Client: What is the target?

Consultant: It is recombination activating protein 1 from Trebouxiophyceae, possibly just one domain of it. The site combines a short helix, several strands and nearby loops.

Client: Here is the target sequence: MARQGESEEDRAARKATKKQLKAERRAVREGRPPETYGQKECDLCHQLKDLLIRCQVDKTEAWHMVCGKCWKDVSGGVVDGDDDHPLYRYGGLWKNLHRPATG

And here is the starting binder, a nanobody: QVQLVETGGGLVQAGGSLRLSCAASGNSFDFFLMGWYRQAPGKQRELVAAIFIDGEIIYADSVQGRFTISRDNAKNAVYLQMNSLTPEDTAVYFCNAAEYPEDPSEKPKQYWGQGTQVTVSS

Predicted structure:
Amino acid sequence: MARQGESEEDRAARKATKKQLKAERRAVREGRPPETYGQKECDLCHQLKDLLIRCQVDKTEAWHMVCGKCWKDVSGGVVDGDDDHPLYRYGGLWKNLHRPATG
Amino acid sequence: QVQLVETGGGLVQAGGSLRLSCAASGNSFDFFLMGWYRQAPGKQRELVAAIFIDGEIIYADSVQGRFTISRDNAKNAVYLQMNSLTPEDTAVYFCNAAEYPEDPSEKPKQYWGQGTQVTVSS
Repeated sequence: MARQGESEEDRAARKATKKQLKAERRAVREGRPPETYGQKECDLCHQLKDLLIRCQVDKTEAWHMVCGKCWKDVSGGVVDGDDDHPLYRYGGLWKNLHRPATG
Repeated sequence: QVQLVETGGGLVQAGGSLRLSCAASGNSFDFFLMGWYRQAPGKQRELVAAIFIDGEIIYADSVQGRFTISRDNAKNAVYLQMNSLTPEDTAVYFCNAAEYPEDPSEKPKQYWGQGTQVTVSS
């Protein structure tokens, strides 16, 4: 069942992510955490990510955790937002502590 | 105080290529985001490409497939390979970096370069 405003592609991604998280829990119990361990889901596209930006994106002023691609769409790709995205507000940064930055 | 220095701009004919480089001078910082923005005369500064510290990359739709961004986290440097250039790519290109804040709820401090001109002739 698609959520309100959710594309078919996003719904499929949400369901695939749910299945992946279940398999991840089993692998962790067996002492073999996957490379994606500790990732969190983007609230908009439902892809698992190591880094999410907490932001407001519309008139509801609800806080969302969004990935870089969705963040570009809602902010214009600017931490403070641009003139074309006046409802955007930055509210924080989340990073997967199980996956340190790679260089 | 961090200072971003861009290099690699210039004049190129349509269809050509340029490679932009940007490196931070001063104390070493972990930037969670580095990227390139551009501003053509009379237009708002727009995102071209950005790369997060975890390796996630975003591109403006207009450059997808033609431009490639990469970064060297040890040097706090970011690069933009620009291929298949058109006159519409003519702009001042700015390097941007955002510090990873010590408190994740704080707004990241940002730094901007002074810009490098890219001019694509037809």

How do they fit together?

Consultant: All structures and binding effects here are computed estimates, and none has been checked by experiment. Numbering runs sequentially along each chain, with no antibody scheme. The binder's CDR2 loop lies against target Leu51, Ile53 and the helix spanning Gly68 to Lys72. Its CDR3 reaches target Val79, Asp80, Tyr90 and Leu93.

Client: The first step makes the binder mutations p.Phe29Ser and p.Pro104Tyr. What happens?

Consultant: The pair ranks better and becomes the running best. Position 29, in CDR1, has no steady target contact either way. In CDR3, Pro104 only grazes the target, whereas Tyr104 rests against target Leu93 and forms a backbone-to-backbone hydrogen bond with it. Proline lacks the amide hydrogen to donate such a bond, which suggests an explanation, though neither mutation is tested alone.

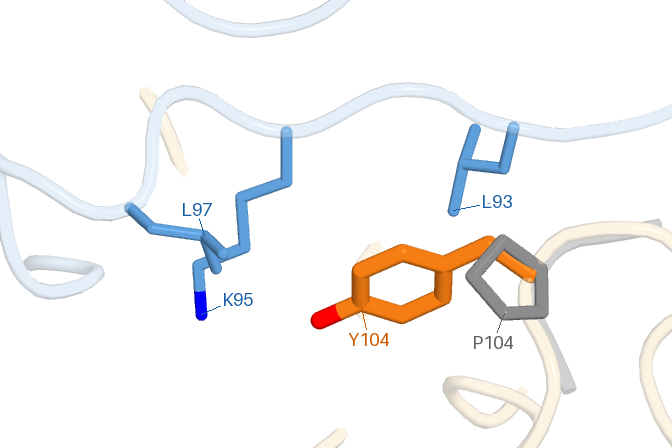
Binder p.Pro104Tyr near target Leu93, Lys95 and Leu97, with the old side chain gray, the new one orange and target residues blue. Throughout, dashed lines are the polar contacts of just the one model drawn; the description keeps to bonds found in a majority of the models.

Client: What about p.Ser105Thr, next door?

Consultant: Predicted affinity is about the same, so the running best stands. Ser105 brushes target Gly91 and Gly92, and threonine brushes only Gly91. The extra methyl group finds nothing new to hold.

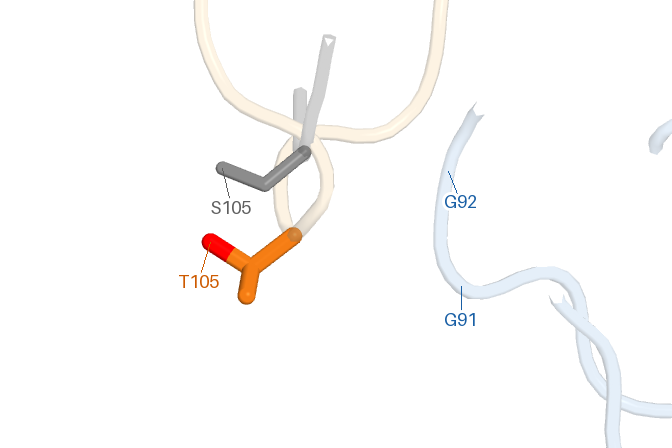
Binder p.Ser105Thr beside target Gly91 and Gly92.

Client: And p.Pro108Ala, further along CDR3?

Consultant: That is a predicted loss and is dropped. Pro108 sits against target Val79 and Tyr90, while alanine keeps only Tyr90. Binder Glu56 also loses its packing against target Gly68. The proline ring probably supplies both nonpolar surface and loop stiffness.

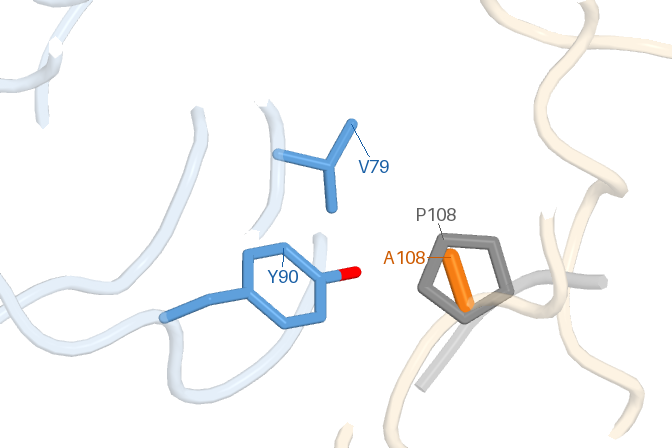
Binder p.Pro108Ala with target Val79 and Tyr90.

Client: How does p.Ser105Gly fare?

Consultant: It is computed to be favorable and joins the running best. Gly105 itself only skims target Tyr90, Gly91 and Gly92. Its neighbor Tyr104, however, gains packing against target Arg54 and Gly92 while giving up the backbone bond to Leu93. Removing the side chain may let the loop settle closer to this strand.

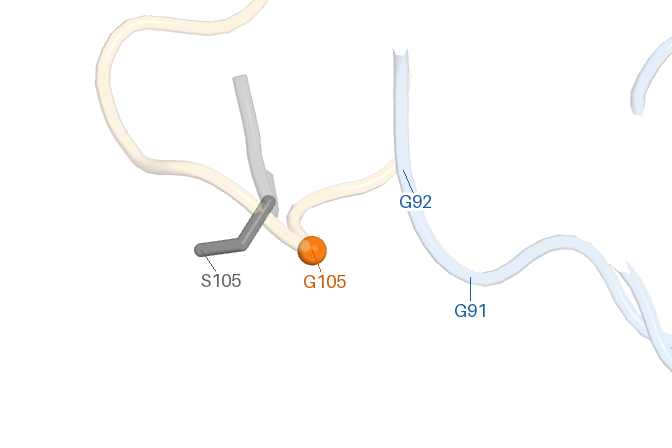
Binder p.Ser105Gly beside target Gly91 and Gly92.

Client: Next come p.Ile53Asp, p.Ile58Val, p.Tyr104Ser and p.Gly105Ser together.

Consultant: They rank about level with the running best and are not kept. In CDR2, Asp53 trades a faint touch on target Leu51 for a salt bridge with target Lys95, and Val58 contacts target Lys69 in place of Trp71. Ser104 bonds to the backbone of target Leu93 but lacks the tyrosine's packing, and Ser105 stays marginal. Binder Lys107 loses its salt bridge to target Asp80. Gains and losses may cancel.

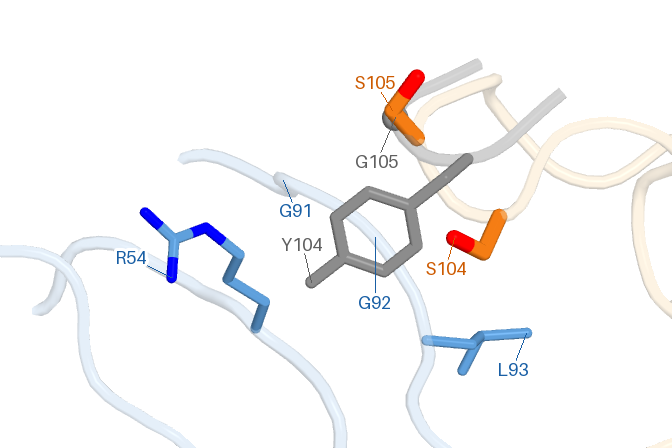
Binder p.Tyr104Ser and p.Gly105Ser with target Arg54, Gly91, Gly92 and Leu93.

Client: What does p.Tyr100Glu do in CDR3?

Consultant: It is expected to hurt, so it is set aside. Tyr100 lies against target Leu93 and Lys95. Glutamate keeps the Leu93 contact and pairs its charge with Lys95, but binder Tyr104 loses its packing on Leu93, and the bridge from binder Lys107 to target Asp80 breaks. The new salt bridge apparently does not cover those costs.

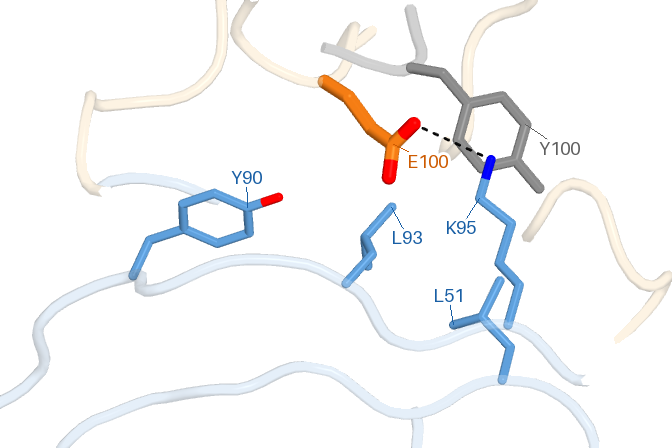
Binder p.Tyr100Glu among target Leu51, Tyr90, Leu93 and Lys95.

Client: And the charge reversal p.Glu106Arg?

Consultant: It ranks worse, leaving the running best unchanged. Either residue makes only glancing contact with target Tyr90, and binder Gln110 even gains a hydrogen bond to target Asp80. The contacts do not explain this result.

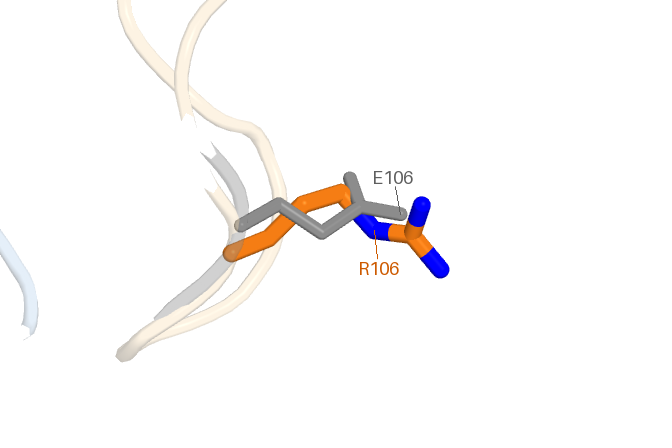
Binder p.Glu106Arg, with no target residue near enough to draw.

Client: What about p.Gly105Ile?

Consultant: Predicted affinity is lower, and glycine stays. Isoleucine only brushes target Tyr90 and Gly91, while binder Tyr104 loses its packing against target Arg54 and Gly92. A bulky side chain seems to undo the fit that glycine allows.

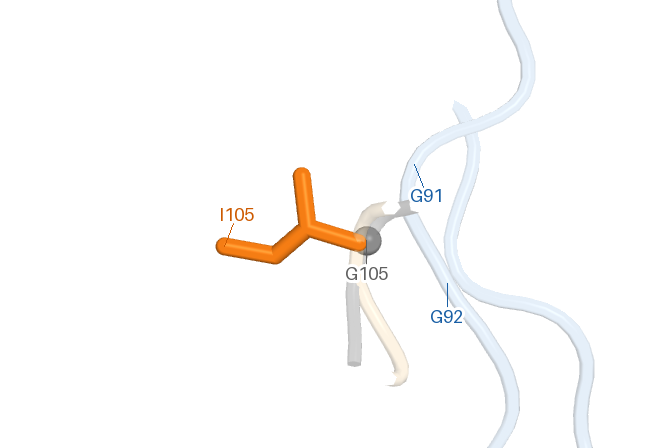
Binder p.Gly105Ile beside target Gly91 and Gly92.

Client: Suppose p.Tyr100Glu and p.Glu106Arg are combined?

Consultant: The combination is computed to be unfavorable and is not adopted. Glu100 again bridges to target Lys95, and Arg106 remains peripheral. As with Glu100 alone, binder Tyr104 comes off target Leu93 and binder Lys107 loses its bridge to target Asp80.

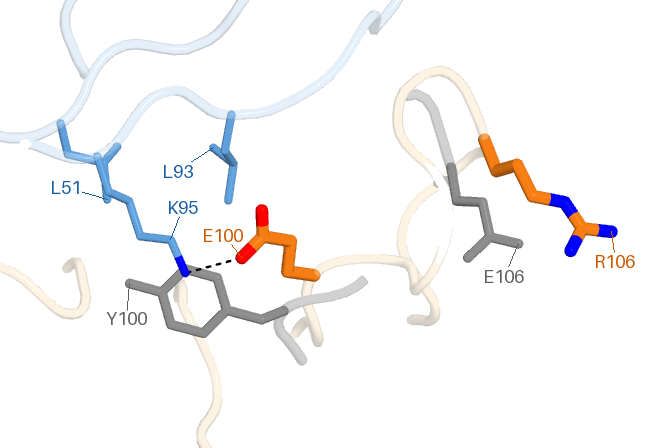
Binder p.Tyr100Glu and p.Glu106Arg with target Leu51, Leu93 and Lys95.

Client: The next step has p.Phe52His, p.Asp54Glu, p.Tyr59Gln and p.Tyr104Trp.

Consultant: This is a large predicted loss and is discarded. No reliable binding pose emerges, so the new contacts are unknown. In the running best, Phe52 nestles among target Leu51, Ile53, Gly68 and Trp71, with Asp54 at the edge. The backbone of Tyr59 bonds to target Lys72, and Tyr104 covers target Arg54, Gly92 and Leu93. A polar histidine may suit the Phe52 patch poorly, but no single mutation can be blamed.

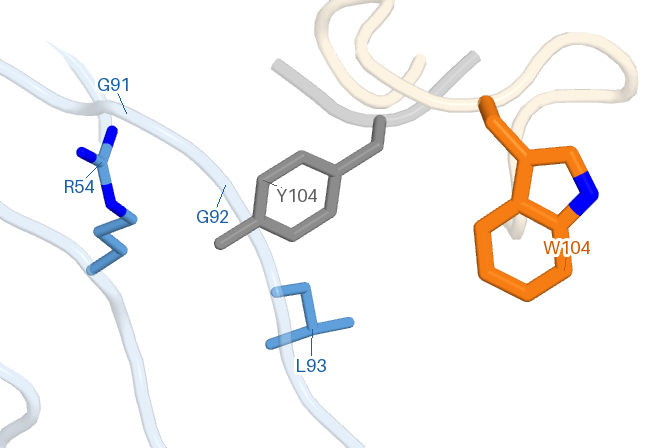
Binder p.Tyr104Trp, laid onto the earlier design's pose, with target Arg54, Gly91, Gly92 and Leu93.

Client: And p.Leu33Tyr, p.Glu56Leu, p.Pro101Asn and p.Tyr104His?

Consultant: They rank far worse and are dropped, again without a trustworthy pose. Beforehand, Leu33 in CDR1 leans on target Trp71, Glu56 forms a salt bridge with target Lys49, and Pro101 grazes target Tyr90. Leucine cannot make that bridge, and Tyr104's packing is also at risk, but the causes cannot be separated.

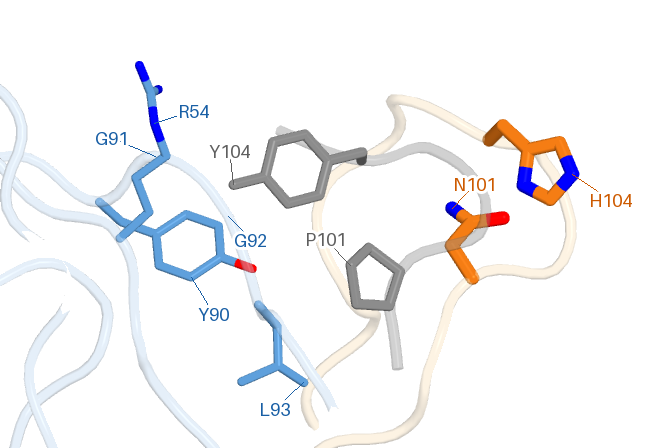
Binder p.Tyr104His and p.Pro101Asn, laid onto the earlier design's pose, with target Arg54, Tyr90, Gly91, Gly92 and Leu93.

Client: What about p.Asp54Gly alone?

Consultant: Predicted affinity is much lower, the pose is uncertain, and aspartate stays. Asp54 only lightly touches target Asp50 and Leu51, so its contacts do not account for the drop. It may help shape the CDR2 turn, which glycine would loosen.

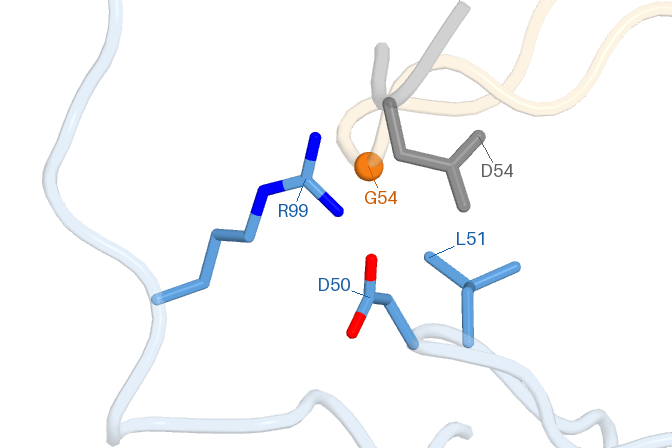
Binder p.Asp54Gly near target Asp50, Leu51 and Arg99.

Client: Now p.Ser28Ile, p.Ile58Val, p.Tyr100Glu and p.Glu106Arg together?

Consultant: That is a predicted gain, and all four enter the running best. Position 28, in CDR1, has no steady target contact before or after. Ile58 lies against target Trp71 and Lys72, whereas the smaller Val58 meets Gly68, Lys69 and Lys72. Glu100 bridges to target Lys95, and Arg106 stays marginal. Binder Gln110 gains a bond to target Asp80, though binder Phe52 and Tyr104 lose some packing.

Since p.Tyr100Glu and p.Glu106Arg rank worse as a pair, the reversal depends on adding p.Ser28Ile, p.Ile58Val or both. Valine may fit the helix more comfortably, but it is never tested alone.

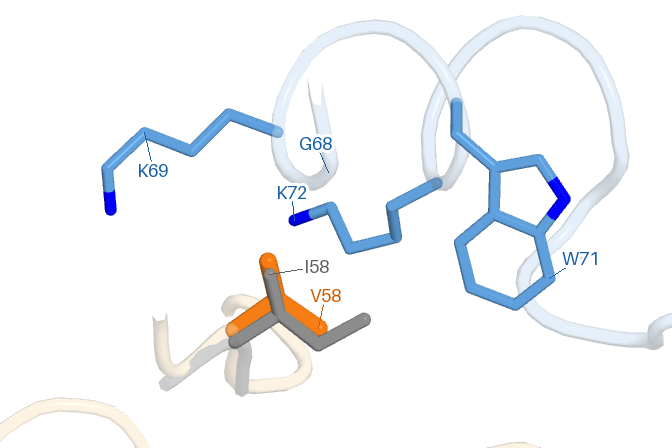
Binder p.Ile58Val against target Gly68, Lys69, Trp71 and Lys72.

Client: How do p.Phe52Leu and p.Gln110Tyr compare?

Consultant: They are expected to hurt badly and are left out. Phe52 contacts target Ile53, Gly68 and Trp71, while leucine reaches only Leu51. Tyr110 exchanges the bond to target Asp80 for packing and a hydrogen bond to the backbone of target Val79. Losing the aromatic ring at 52 is the likelier cause, though that is an inference.

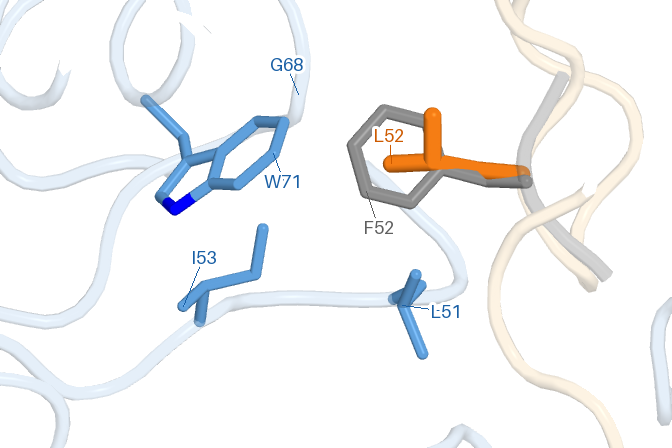
Binder p.Phe52Leu with target Leu51, Ile53, Gly68 and Trp71.

Client: And p.Phe52Ser with p.Ile53Ser?

Consultant: The pair is computed to be strongly unfavorable, yields no dependable pose and is discarded. Binder Ile53 only skims target Leu51, but Phe52 covers target Ile53, Gly68 and Trp71. Small polar serines would probably leave that nonpolar patch unfilled.

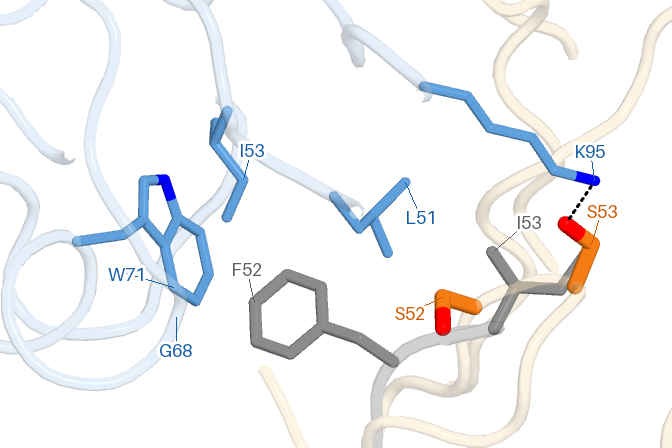
Binder p.Phe52Ser and p.Ile53Ser with target Leu51, Ile53, Gly68, Trp71 and Lys95.

Client: What does p.Asp103Glu do?

Consultant: It ranks better and is carried forward. Neither acid holds a steady target contact, but neighboring Tyr104 regains packing against target Gly92 and hydrogen-bonds to the backbone of target Leu93. The benefit looks indirect, perhaps through the shape of CDR3.

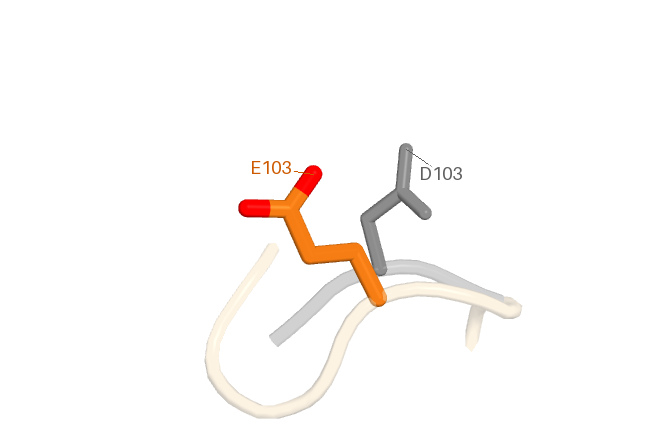
Binder p.Asp103Glu, with no target residue near enough to draw.

Client: And p.Gly105Gln?

Consultant: That is a predicted loss, so glycine remains. Glutamine gives up the light contact with target Tyr90, Gly91 and Gly92. Binder Tyr104 loses its hold on target Gly92 and Leu93, and binder Lys107 leaves target Asp80. A larger side chain here again seems to displace the loop.

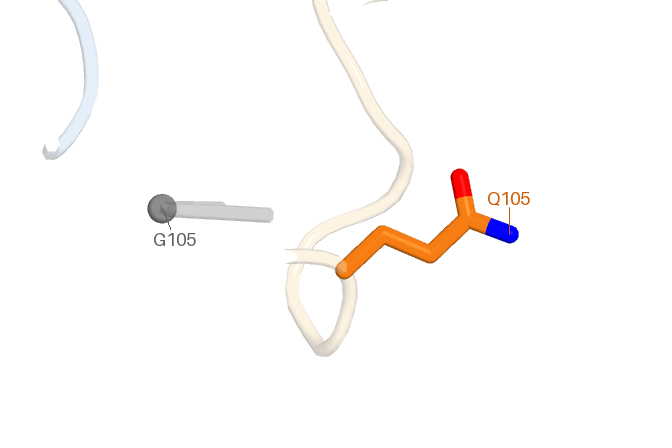
Binder p.Gly105Gln, with the old binder laid onto the new pose and no target residue near enough to draw.

Client: Which design comes out best overall?

Consultant: The one carrying p.Ser28Ile, p.Phe29Ser, p.Ile58Val, p.Tyr100Glu, p.Asp103Glu, p.Pro104Tyr, p.Ser105Gly and p.Glu106Arg. It ranks far better than the start, with moderate confidence in its modeled interface.

Its sequence is: QVQLVETGGGLVQAGGSLRLSCAASGNISDFFLMGWYRQAPGKQRELVAAIFIDGEIVYADSVQGRFTISRDNAKNAVYLQMNSLTPEDTAVYFCNAAEEPEEYGRKPKQYWGQGTQVTVSS

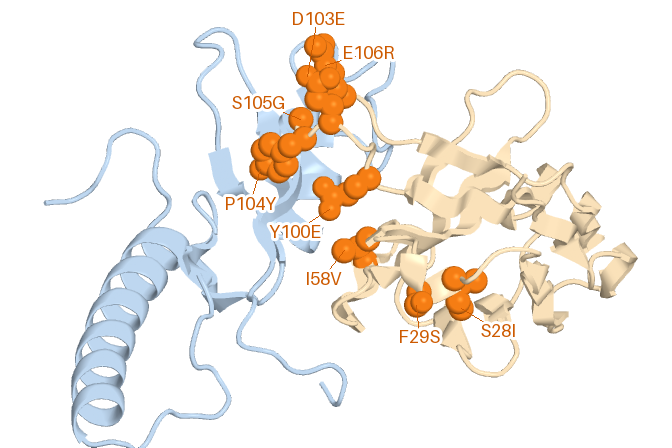
The final complex, with the target pale blue, the binder pale orange and side chains that differ from the start as orange spheres.

Client: So what does this target want from a binder?

Consultant: In CDR2, the predictions favor an aromatic Phe52 against target Ile53, Gly68 and Trp71, with Asp54 retained nearby. The best model also has acidic Glu56 paired with target Lys49, and nonpolar Leu33 and Val58 along the target helix. In CDR3, they favor Tyr104 against target Gly92 and Leu93, supported by Glu103 and a tiny Gly105, with Pro108 on target Val79 and Tyr90.

They argue against bulk at binder position 105, glycine at 54 and alanine at 108, and every variant that replaces Phe52 ranks far worse, although always alongside other mutations. A new salt bridge is not sufficient either: binder Glu100 pairs with target Lys95 whenever it is present, yet is part of a predicted gain only when positions 28 and 58 change too.